A phenylalanine near the start of a helix was the most distinctive residue of the site, lying between two helices of the binder. It belonged to the target, a rhodanese-like domain-containing protein from Clostridium.

Target sequence: MSEFFNVEKMKFIDKFFYYIDYEEICEKDEYLILDLRTYKEFNYKHLENSVHFPLLDDKKSLKLEGMFENKTYFSTMIKSIFYMLPKLYTIIKKIKVYEKNNIVVLACRHARIRSRGISMIANILGSKTLVLRYGVNSILNINKKDVL

Starting minibinder, 94 residues: SEILRNIAAFAGALAGAPPPDIERRMRRVKAKVEETGKTPLEAMVEEYPEDELVGRNLRRLLESFKKAKDINDPRAKLLYDALNAFFLMILEAN

In silico complex, binder last:
Amino acid sequence: MSEFFNVEKMKFIDKFFYYIDYEEICEKDEYLILDLRTYKEFNYKHLENSVHFPLLDDKKSLKLEGMFENKTYFSTMIKSIFYMLPKLYTIIKKIKVYEKNNIVVLACRHARIRSRGISMIANILGSKTLVLRYGVNSILNINKKDVL
Amino acid sequence: SEILRNIAAFAGALAGAPPPDIERRMRRVKAKVEETGKTPLEAMVEEYPEDELVGRNLRRLLESFKKAKDINDPRAKLLYDALNAFFLMILEAN
């Protein structure tokens, strides 16, 4: 029952997103990958022809990582939302600019919260964004400690 | 709109004036969603009482969704489902 219920919750979440695999993107020029990860993560290793589009500066990301190490997972995610709220209008507006000439693909570390959350908000506001399945770090085989 | 203002008030309270033991409360919310099938927002009502700012703002938000449902506002249903999906993503990640 618990496992079945989790499958139903994933189906509910996934109705807000359209996924695309990296293999489809690298074969077609109409796609633009916006990499939502931090500057440190992007500079370490990123997908070719992706554009850096960070949601949080590296200073705020470092603070949030410290909170994760203290096992304050819900507090950390709530703080992340608080840091992003003032920027949300600008983020959505810039996405619409990119959409004039591209099919926009949003990518974060593992396609769990950041890319899906921004895609959902943008699409509610009239955009047609996609989510990069599995995220950048999974596609490039990046370990967390390799970036630290 | 009234719903968007109430979303902002709820999110602001949760981030700026978080109630004590938020980690334990959110774990209890996750368990309740898993056990009962309630939406995350409905499950949070039991863990965030009305005498706390977060709890008051949550109830105000839910009332604004209820009023919009009574007039069959399709944008309100979309926002309700999206906000619950967002919290489900947060719960699943933890």
């Amino acid at each position: 029952m618990s496992e079945f219920f989790n499958v139903e919750k994933m189906k509910f979440i996934d109705k807000f997103f359209y996924y695309i695999d990296y293999e489809e993107i690298c074969e077609k020029d109409e796609y633009l990958i916006l990499d939502l990860r931090t500057y440190k993560e992007f500079n370490y290793k990123h997908l070719e022809n992706s554009v850096h589009f960070p949601l949080l500066d590296d200073k705020k990301s470092l603070k949030l990582e410290g909170m994760f190490e203290n096992k304050t997972y819900f507090s950390t995610m709530i703080k992340s939302i608080f840091y992003m709220l003032p920027k949300l209008y600008t983020i959505i507006k810039k996405i619409k600019v990119y959409e004039k000439n591209n099919i926009v693909v949003l990518a974060c570390r593992h396609a769990r919260i950041r890319s899906r959350g921004i895609s959902m908000i943008a699409n509610i506001l009239g955009s047609k964004t996609l989510v990069l399945r599995y995220g950048v770090n999974s596609i490039l085989n990046i370990n967390k400690k390799d970036v630290l | 709109s009234e719903i968007l203002r109430n979303i902002a008030a709820f999110a602001g309270a949760l981030a700026g004036a978080p109630p004590p033991d938020i980690e334990r409360r959110m774990r209890r919310v996750k368990a309740k969603v898993e056990e009962t099938g309630k939406t995350p927002l409905e499950a949070m009502v039991e863990e965030y009482p009305e005498d706390e700012l977060v709890g008051r703002n949550l109830r105000r938000l839910l009332e604004s969704f209820k009023k919009a449902k009574d007039i069959n506002d399709p944008r309100a249903k979309l926002l309700y489902d999206a906000l619950n999906a967002f919290f489900l993503m947060i719960l699943e990640a933890n």

All structures and binding outcomes described here were computed, not measured. The phenylalanine, target F74, met binder helices 2 and 5, and helix 5 also covered target F12, F16 and M120. Each candidate introduced replacements into the best binder so far, termed the working design.

## Candidate 1

A8V, E34A and K69E were made together. Of the original residues, only E34 had a steady partner, target F5. The candidate came out ahead in the prediction and became the working design. A34 lay against target F4, V8 grazed target F82, and E69 made no steady contact. The backbone of binder A15 also gained a hydrogen bond to target K79. Greater hydrophobicity near aromatic rings may have helped, but no replacement could be credited alone.

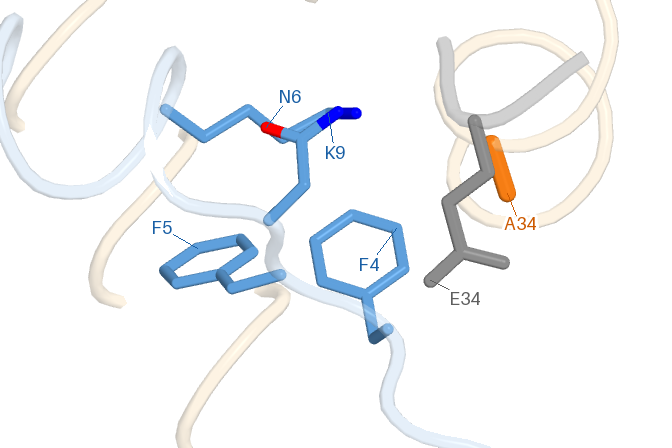
E34A near target F4 and F5, with the old side chain gray, the new one orange and target residues blue. Each close-up shows one of several predicted models, with close polar atoms joined by dashes; a bond that most other predictions lack is treated as absent in the text.

## Candidate 2

A11L enlarged a helix 1 residue that brushed target F82 and L85, while F86L removed a helix 5 ring touching target I81, G117 and M120. Computed binding went up, and both replacements entered the working design. L11 added a light touch on I81, and L86 retained only I81. The paired leucines may have fitted around this residue more comfortably.

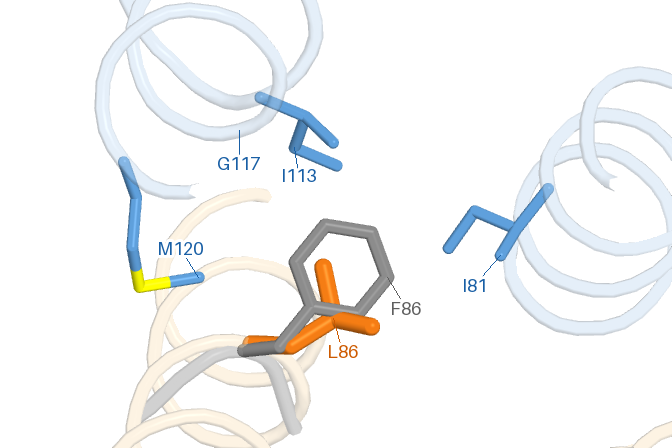
F86L beside target I81, G117 and M120.

## Candidate 3

E23Q was paired with M89Y. Binder E23 had rested on target T72, Y73 and F74 and hydrogen-bonded to the backbone of Y73 through S75; M89 had touched target I13, F17, R116 and M120. Predicted affinity was far lower, and neither was kept. Q23 lost the bond to Y73, while Y89 reached the target R112 backbone and binder E92 lost its salt bridge to R116. Glutamate suits the exposed backbone amides at a helix start, so neutralizing it may have been costly, as may tyrosine's bulk.

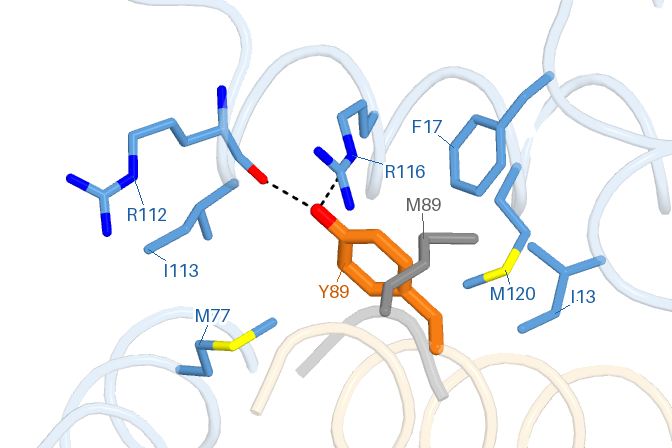
M89Y among target F17, M77, R112, R116 and M120.

## Candidate 4

M26L altered a contact with target F74, and G37Y a loop residue that skimmed target F5. The pair fell far behind in the prediction and was dropped. L26 still met F74 and Y37 lay against F5, but binder contacts with target S75, I113 and R116 were lost elsewhere. Leucine's branching or the loss of a flexible glycine might have shifted the helices.

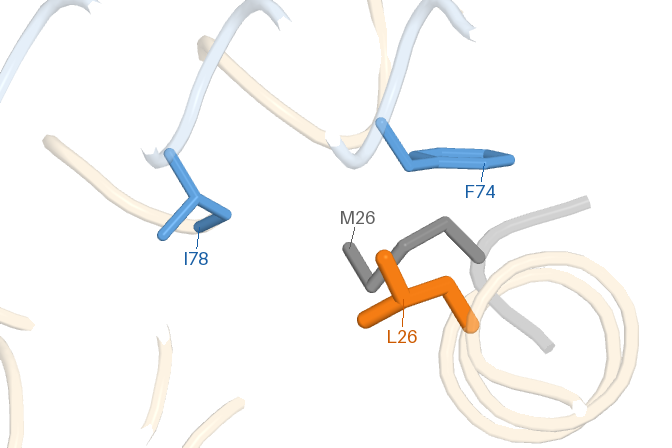
M26L beside target F74 and I78.

## Candidate 5

A15G removed a methyl group resting on target K79 and F82, and L78M changed a neighbour of target I124. Computed binding went down, so the working design stood. M78 still touched I124; G15 kept its backbone hydrogen bond but lost the nonpolar contacts. That loss, with glycine's weak helix preference, was a plausible cause.

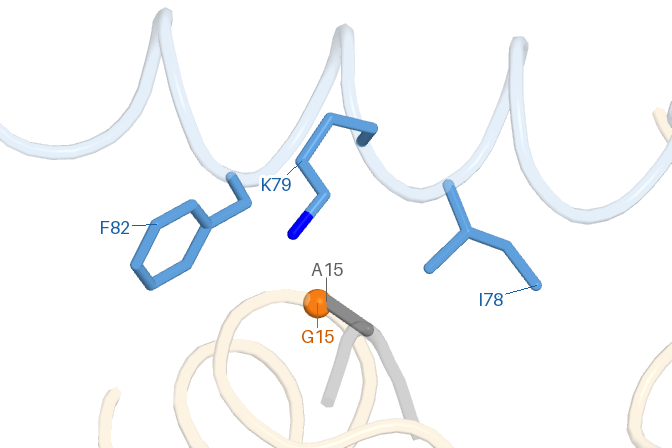
A15G near target I78, K79 and F82.

## Candidate 6

E23W, E69I and A85R replaced, respectively, the glutamate bonded to the target backbone, a residue without a steady partner, and an alanine against target F12 and F16. The set was predicted to be severely damaging and was rejected. The binder could not be placed reliably, leaving new contacts unknown. Losing the carboxylate and crowding arginine against aromatic rings were both possible causes.

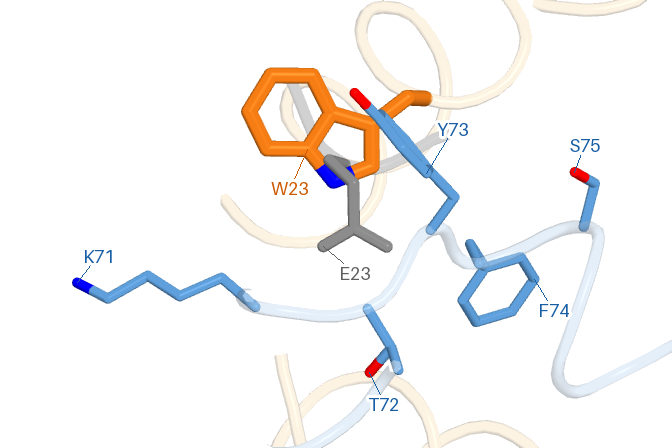
E23W with target T72, Y73, F74 and S75.

## Candidate 7

G12L enlarged a residue just reaching target F82, and E23H replaced the partner of the target Y73 to S75 backbone. This candidate came out far behind in the prediction and was set aside. L12 settled against F82, but H23 touched only F74, without the hydrogen bonds, and binder A15 left target K79. Histidine probably could not cap the target helix as glutamate had, although L12 may also have displaced helix 1.

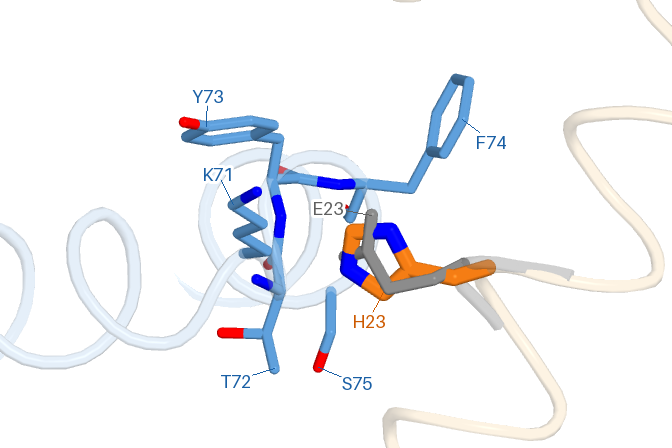
E23H facing target Y73, F74 and S75.

## Candidate 8

I22L, A34K and D81Y were combined. I22 had touched target F74 and S75, D81 had touched target F12 and F16, and A34 by then had no steady partner. Predicted affinity was lower, and none was retained. L22 exchanged F74 for target I78, Y81 met target F4, F5 and F12, and binder A85 lost F12 and F16. The larger ring may have pushed helix 5 out of position.

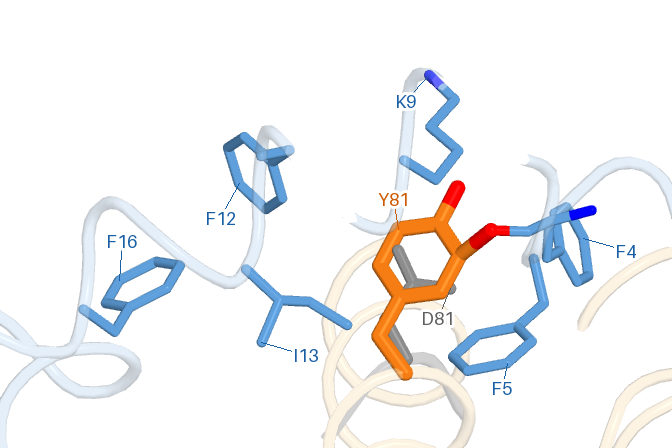
D81Y among target F4, F5, F12 and F16.

## Candidate 9

R27T, A82T and L91I all introduced β-branched side chains. R27 had grazed target F74, L91 had lain against it, and A82 had met target F16 and M120. They were predicted to destabilize the complex greatly and were discarded. The F74 contacts persisted, but T82 only brushed target I124. Position 82 may have lacked room, and β-branching generally disfavors helices.

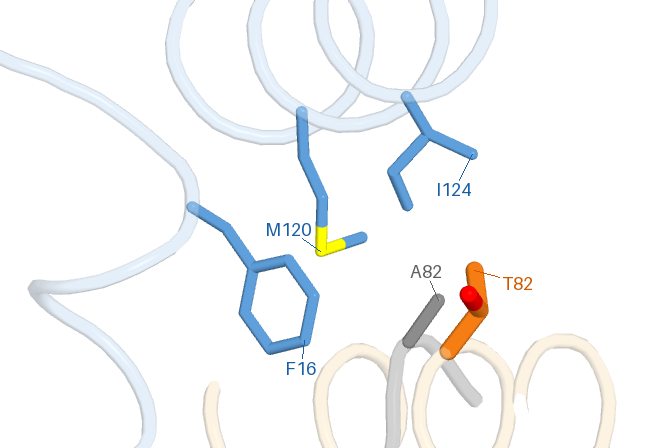
A82T near target F16, M120 and I124.

## Candidate 10

A15G, beside target K79 and F82, was now joined by D81E, beside target F12 and F16. The pair came out behind in the prediction and was not adopted. E81 kept its contacts and added a salt bridge to target K15, while G15 again held only its backbone bond. The repeated decline suggested that alanine's methyl mattered, though A15G was never tested alone.

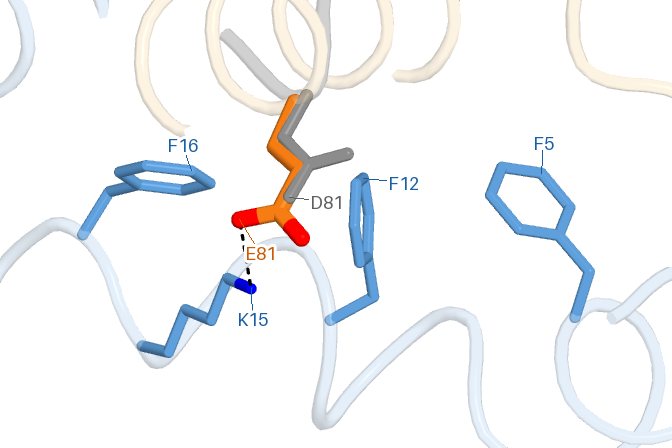
D81E beside target F12, K15 and F16.

## Candidate 11

K38Y changed a loop residue without steady contacts, L91K a partner of target F74, and E92G the residue salt-bridged to target R116. Computed binding went down sharply, leaving the working design unchanged. None of the new residues engaged the target steadily, and binder A85 lost target F12 and F16. Removing hydrophobic contact and charge pairing together probably loosened helix 5.

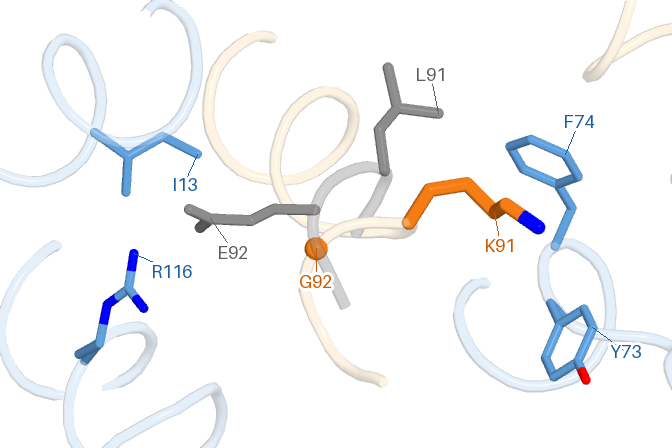
E92G and L91K near target F74 and R116.

## Candidate 12

D81N, A82P and A93L all lay in helix 5. D81 had touched target F12 and F16, A82 target F16 and M120, and A93 target M77, R112 and I113. Predicted affinity was much lower, and the set was abandoned. N81 moved to target F4 and F5, and P82 to target I121 and I124. L93 kept only M77, losing a backbone hydrogen bond to R112. Proline may have distorted the helix, and leucine may have been too large.

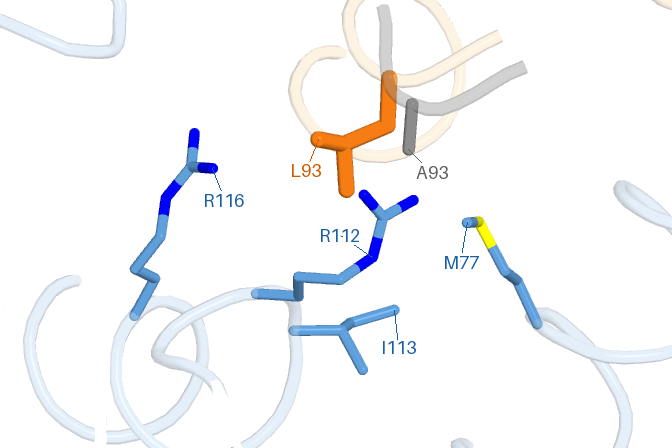
A93L among target M77, R112 and I113.

## Candidate 13

E23K reversed the charge facing the target Y73 to S75 backbone, and L86E replaced a leucine against target I81. The combination was predicted to be highly damaging and was not kept. No dependable arrangement of the complex emerged. In chemical terms, lysine would be a poor partner for backbone amides, as would glutamate for a hydrophobic surface.

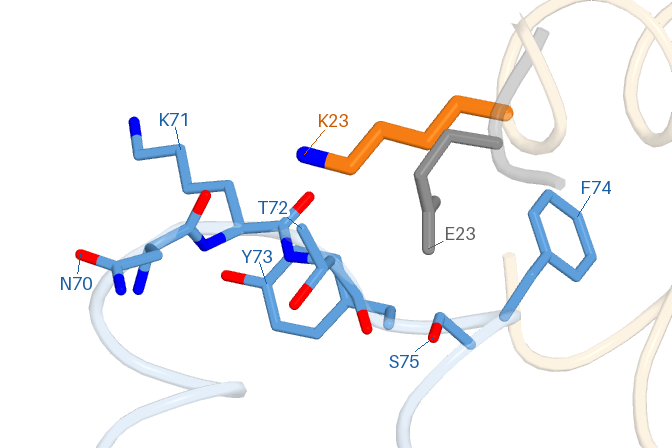
E23K, laid onto the working design's pose, near target T72, Y73, F74 and S75.

## Candidate 14

T39I, in a loop, and E69D, in helix 4, replaced residues with no lasting target contact. Computed binding went down, and both were dropped. Neither new residue engaged the target, so the contacts did not explain the result.

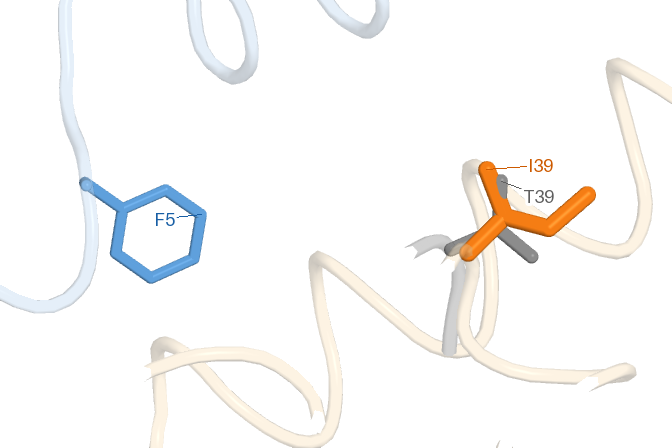
T39I with target F5.

## Candidate 15

R75H, L88V and L91W were introduced together. R75 had no steady partner, L88 had touched target F12 and I13, and L91 target F74. The candidate came out behind in the prediction and was rejected. H75 remained unengaged, V88 traded F12 for target F5, and W91 kept F74, while binder I22 lost F74 and binder M89 lost I13. The changed side-chain sizes may have disturbed their neighbours.

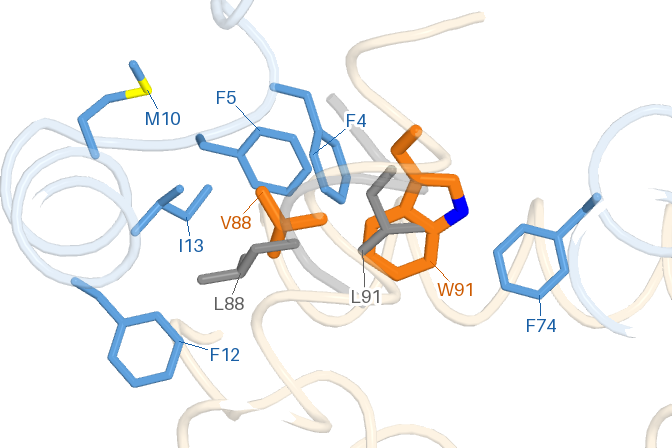
L88V and L91W near target F5, F12, I13 and F74.

## The resulting design

Candidate 2 was the best overall. Carrying A8V, A11L, E34A, K69E and F86L, it came out far ahead of the start in the prediction, with a confidently modelled interface.

Final sequence: SEILRNIVAFLGALAGAPPPDIERRMRRVKAKVAETGKTPLEAMVEEYPEDELVGRNLRRLLESFKKAEDINDPRAKLLYDALNALFLMILEAN

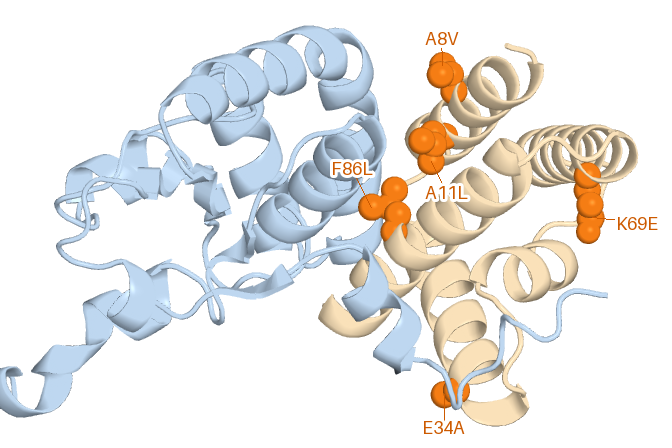
The final complex, with the target pale blue, the binder pale orange and side chains differing from the start as orange spheres.

The predictions favored glutamate at binder position 23, hydrogen-bonded to the target Y73 to S75 backbone; every candidate replacing it fell far behind, although each carried other replacements. They also favored hydrophobic I22, M26, I90 and L91 around target F74, and the leucine pair at 11 and 86 near target I81. Alanine suited the close approaches: 15 against target K79 and F82, 82 and 85 against target F16, and 93 against target R112. Binder D81, L88 and M89 covered the target surface from F12 to F17, and acidic E92 paired with target R116.

As far as combined replacements could show, the predictions favored avoiding glycine, proline or larger residues at those alanines, new charges at hydrophobic contacts, and aromatic bulk at positions 81, 89 and 91.